# Side-chain changes in a nanobody designed against EspC

## The starting design

The starting design is a 117-residue nanobody (VHH) modelled against the excreted virulence factor EspC (Type VII ESX diderm).

Target sequence: MLEEKLDTLSQMMAQHMARPFPPGFRGLNIEDEDMVMLDADAYGWATRVLKGPLSAQYRSGLAQLTLACERVLPAIDDQYAAQYYEHVHDMVVLAAEIESLREK

Starting nanobody: QVQLVESGGGLVQAGGSLRLSCAASGIDISLYSMAWYRQDPGKQRALVARIYSFGATKYDDSVKGRFTISRDNAKNTVHLQMNSLKPEDTAVYYCNAYRSAPGVEYWGQGTQVTVSS

Residues are numbered sequentially along each chain, not by an antibody scheme. All structures and effects on binding are computed, not measured, and may be mistaken.

The nanobody sits on a mostly helical surface. In CDR1, Ser33 hydrogen-bonds to the target's Glu86. In CDR2, Tyr52 rests against the target's Leu73, Pro74 and Glu86, and Phe54 against Glu70, Leu73 and His89. The binder's Lys58 forms a salt bridge with Asp77 and hydrogen bonds to the backbone of Pro74 and Ile76. In CDR3, Tyr98 lies on the target's Glu86, Ser100 contacts His87 and hydrogen-bonds to Asp90, and Ala101 meets Met12.

Each variant is made from, and compared with, the best design so far, called the parent.

## Around the target's Glu86 and Asp90

The Y52D variant has far lower predicted affinity and cannot be placed reliably on the target. The binder's tyrosine ring covers Leu73, Pro74 and Glu86 in the parent. Aspartate probably fits poorly because it gives up that nonpolar surface and brings a negative charge near Glu86.

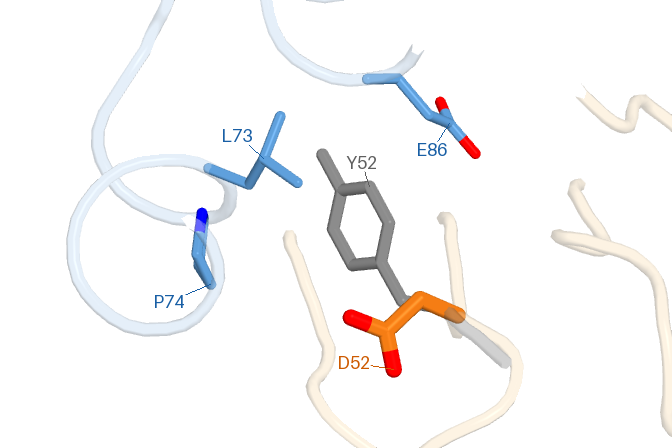
Y52D overlaid on the parent's pose near Leu73, Pro74 and Glu86, with the old side chain gray, the new one orange and target residues blue. In every panel, a dashed line is a polar contact in that particular model; the discussion ignores those that don't recur across predictions.

Combining S33A, K58A and Y98W also lowers predicted affinity sharply, leaving the binding mode uncertain. The alanines remove the groups that bond to the target's Glu86 and Asp77, while tryptophan puts a larger ring where tyrosine meets Glu86. The three effects cannot be separated.

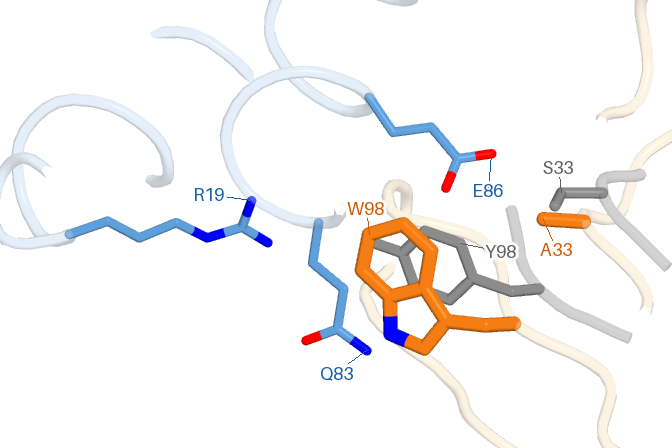
Y98W and S33A with the target's Arg19, Gln83 and Glu86.

With S53K, predicted affinity is higher. The binder's Ser53 has no lasting contact, whereas lysine forms a salt bridge with the target's Asp90, a likely source of the gain. Elsewhere, the binder's Tyr98 picks up contact with Gln83, and Lys58 loses its hydrogen bond to the Ile76 backbone. This variant becomes the parent.

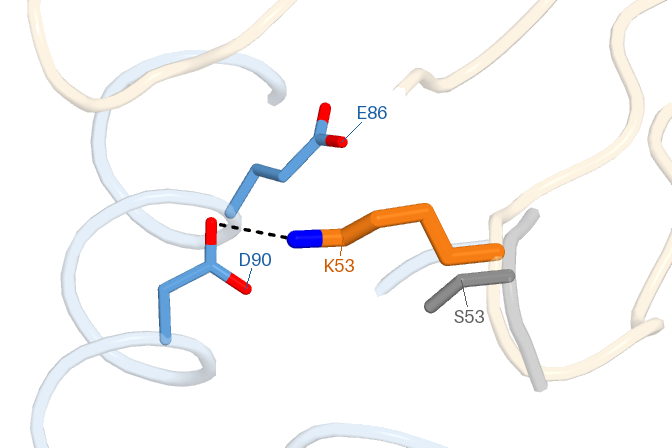
S53K with the target's Glu86 and Asp90.

S100E gives much lower predicted affinity and no dependable pose. The binder's serine sits against the target's His87 and hydrogen-bonds to Asp90. Glutamate is longer and negatively charged, so crowding and repulsion from Asp90 are both plausible.

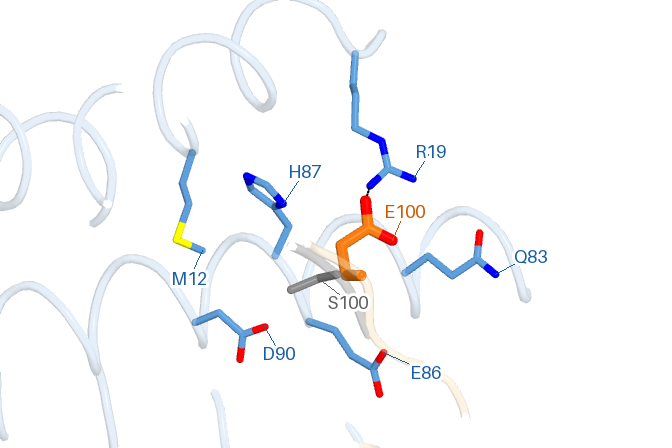
S100E with target residues including Glu86, His87 and Asp90.

Predicted affinity is lower for Y98H. Histidine makes a hydrogen bond to the target's Glu86 but gives up tyrosine's packing against Gln83 and Glu86. A hydrogen bond that the parent's Tyr52 makes to the target's Leu73 backbone also disappears. The new polar contact apparently does not make up for these losses.

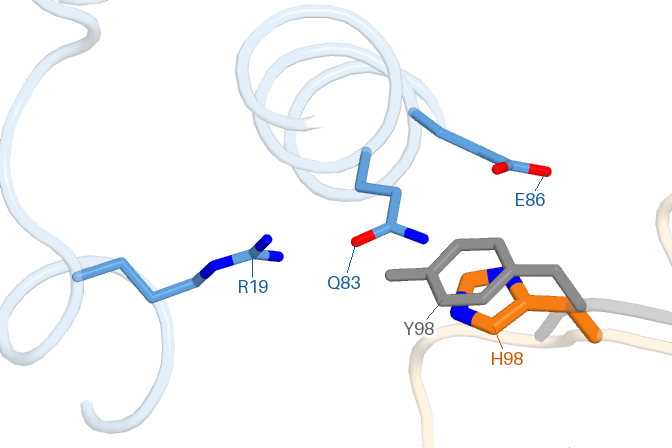
Y98H with the target's Arg19, Gln83 and Glu86.

## The CDR2 face and its CDR3 neighbors

Together, Y52L and K58M lead to far lower predicted affinity, and the model settles on no clear arrangement. Leucine lacks the binder tyrosine's flat ring and the hydroxyl that can bond to the target's Leu73 backbone. Methionine approximates lysine's shape but cannot form its salt bridge with Asp77 or its hydrogen bond to Pro74. Nonpolar bulk alone seems insufficient for this pair.

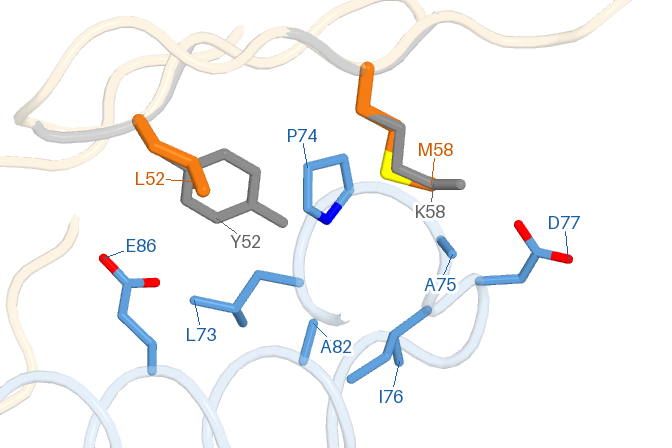
Y52L and K58M overlaid on the parent's pose, near the target's Leu73, Pro74, Asp77 and Glu86.

A variant carrying K58W, Y98S and S100Q shows a large drop in predicted affinity. It removes the charge facing the target's Asp77 and the ring over Gln83 and Glu86, and lengthens the side chain beside His87 and Asp90. With no trustworthy pose, it is unclear which matters most.

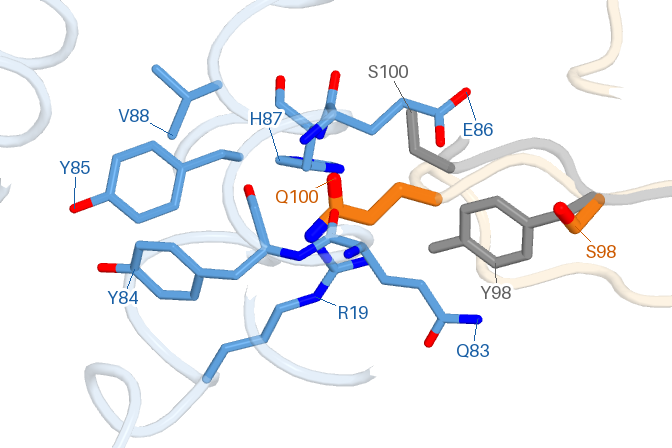
S100Q and Y98S overlaid on the parent's pose, near the target's Gln83, Glu86 and His87.

For Y52N with A101T and E105Y, predicted affinity is much lower and the placement is unresolved. In the parent, the binder's Ala101 touches Met12, while its Glu105 only grazes the target's Gln79 and Gln83. Losing the ring over Leu73, Pro74 and Glu86 could suffice, as the Y52D result suggests, but the other changes may contribute.

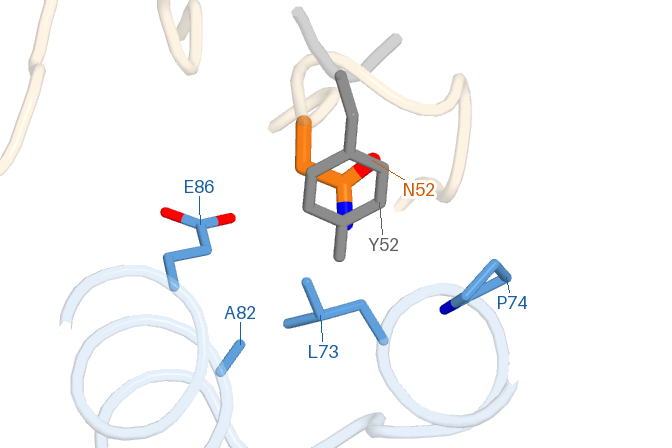
Y52N with the target's Leu73, Pro74, Ala82 and Glu86.

F54M, A56S and K58R together bring far lower predicted affinity, with no well-defined complex. Methionine replaces the ring lying on the target's Glu70, Leu73 and His89, and serine adds a hydroxyl at the edge of Pro74. Arginine keeps the positive charge facing Asp77, though in a different shape. Preserving that charge is not enough in this combination.

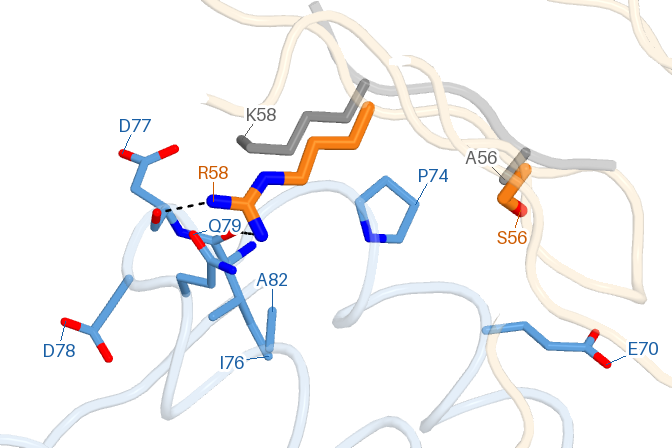
K58R and A56S with target residues including Pro74, Ile76 and Asp77.

Pairing A56P with T57R lowers predicted affinity. Both original binder residues only brush the target's Pro74. Proline now packs against it, while arginine finds no stable partner. These contacts do not explain the decline, although proline may constrain the loop unfavorably.

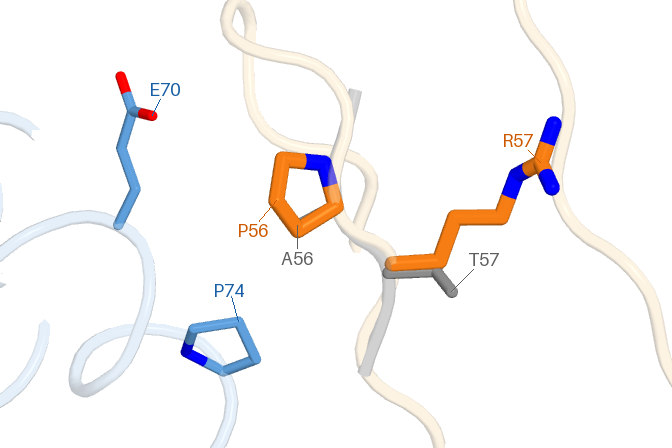
A56P and T57R with the target's Glu70 and Pro74.

## CDR1, CDR3 and the central helix

Y98F leaves predicted affinity essentially unchanged, and the parent is retained. Phenylalanine lies against the target's Gln83 and Glu86 just as tyrosine does. Taken with Y98H, this suggests that the six-membered ring matters here and the hydroxyl adds little.

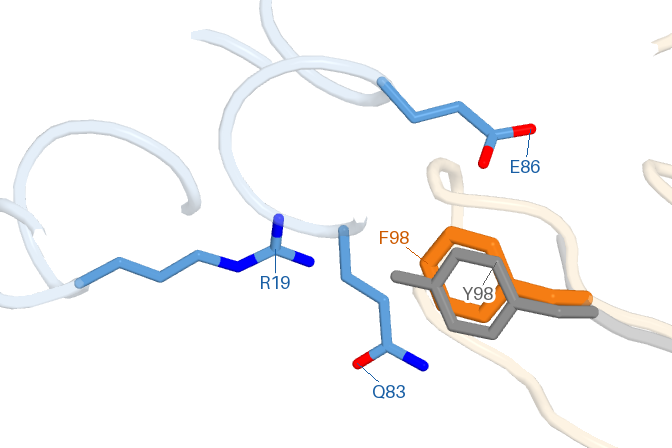
Y98F with the target's Arg19, Gln83 and Glu86.

S33T with T57I yields higher predicted affinity. Threonine preserves the hydrogen bond to the target's Glu86 and adds a methyl group. Isoleucine, like the residue it replaces, only skims Pro74, but the binder's neighboring Ala56 now packs against that proline. A subtly better fit may be responsible, though neither change can be credited alone. Both pass into the new parent.

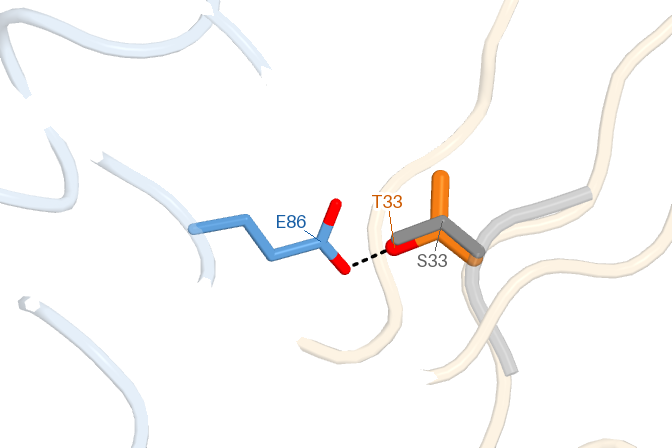
S33T with the target's Glu86.

Predicted affinity is higher when R99Y, A101P and P102T are introduced together. Binder positions 99 and 102 have no persistent target contact before or after. Position 101 trades alanine's contact with Met12 for proline's with Asp90, and Ser100 stops packing against the target's His87. The contacts offer no clear explanation, though moving the proline may favor a better CDR3 shape. All three changes are carried forward.

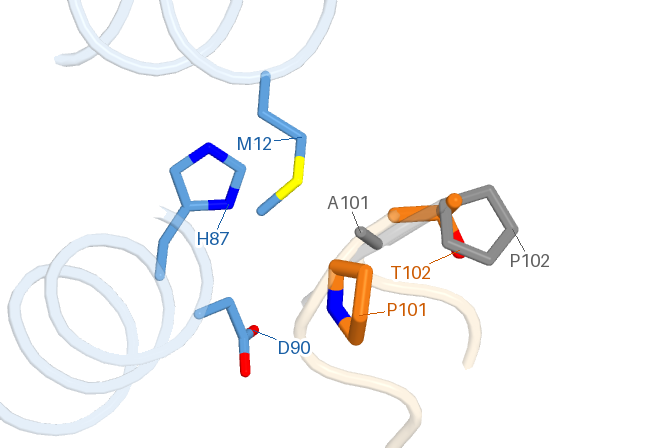
A101P and P102T with the target's Met12, His87 and Asp90.

The pair F54M and Y98V has far lower predicted affinity. Methionine keeps contact with the target's His89 but loses Glu70 and Leu73, and valine keeps Gln83 but loses Glu86. The binder's Ser100 loses hydrogen bonds to His87 and Asp90, and Pro101 leaves Asp90. The binder's Arg50 gains backbone hydrogen bonds to Ile76 and Asp77 and contact with Ala82. Replacing both rings seems to shift the binder at a cost these new contacts cannot offset.

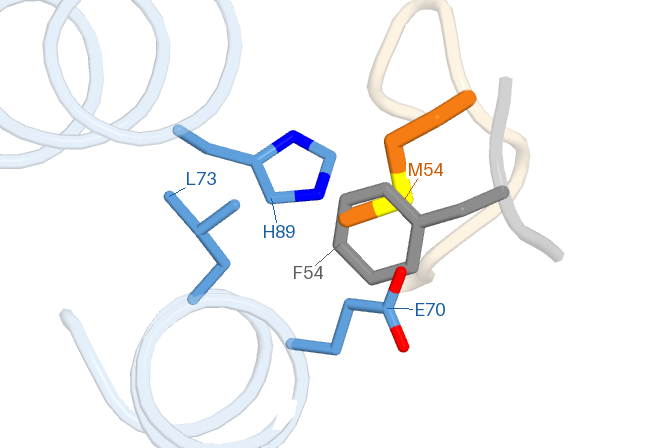
F54M with the target's Glu70, Leu73 and His89.

T33K makes predicted affinity much lower, and no convincing pose emerges. Threonine hydrogen-bonds to the target's Glu86, and lysine could in principle pair with that acid. The site probably has room for a short side chain such as serine or threonine, but not a long one, even with a complementary charge.

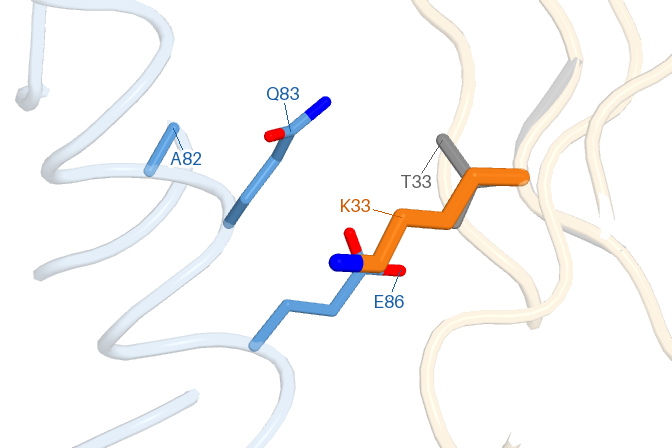
T33K overlaid on the parent's pose, near the target's Ala82, Gln83 and Glu86.

With Y52V, F54Y and S100I, predicted affinity falls steeply and the binder's position is uncertain. Valine removes the ring and hydroxyl facing the target's Leu73, and tyrosine adds a hydroxyl to the ring beside Glu70 and His89. Isoleucine cannot make serine's side-chain hydrogen bond to Asp90. No single change can be assigned the loss.

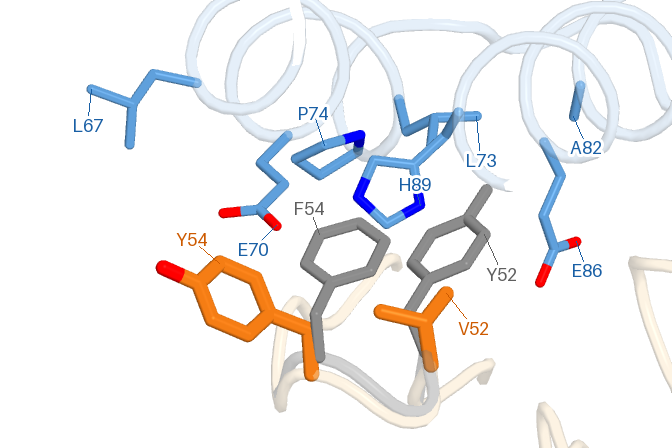
F54Y and Y52V overlaid on the parent's pose, near the target's Glu70, Leu73, Glu86 and His89.

## The resulting interface

The best design carries S33T, S53K, T57I, R99Y, A101P and P102T. Its predicted affinity is far higher than that of the starting design. The interface is modelled with confidence and includes a hydrogen bond from the binder's framework Tyr37 to the target's Gln79.

Final nanobody: QVQLVESGGGLVQAGGSLRLSCAASGIDISLYTMAWYRQDPGKQRALVARIYKFGAIKYDDSVKGRFTISRDNAKNTVHLQMNSLKPEDTAVYYCNAYYSPTGVEYWGQGTQVTVSS

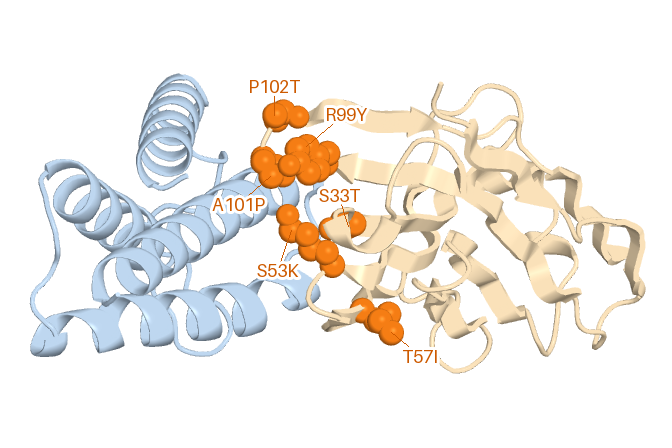
The final complex, with the target pale blue, the binder pale orange and side chains that differ from the start as orange spheres.

The predictions favor a binder that combines aromatic packing with well-placed partners for the target's acids. Tyr52 covers the target's Leu73 and Glu86, Phe54 spans Glu70, Leu73 and His89, and tyrosine or phenylalanine at 98 lies over Gln83 and Glu86. Short hydroxyl side chains at binder positions 33 and 100 bond to Glu86 and Asp90, respectively, while lysines at 53 and 58 pair with Asp90 and Asp77. The evidence for Phe54 and Lys58 is less direct, since they are only ever changed alongside other residues.

At the edges, the models favor keeping Ala56 against the target's Pro74, with isoleucine at 57, and a CDR3 proline at 101 against Asp90, though none of these is tested alone. They disfavor acidic side chains at binder positions 52 and 100, a long side chain at 33, and replacing the aromatic rings with smaller or more polar groups.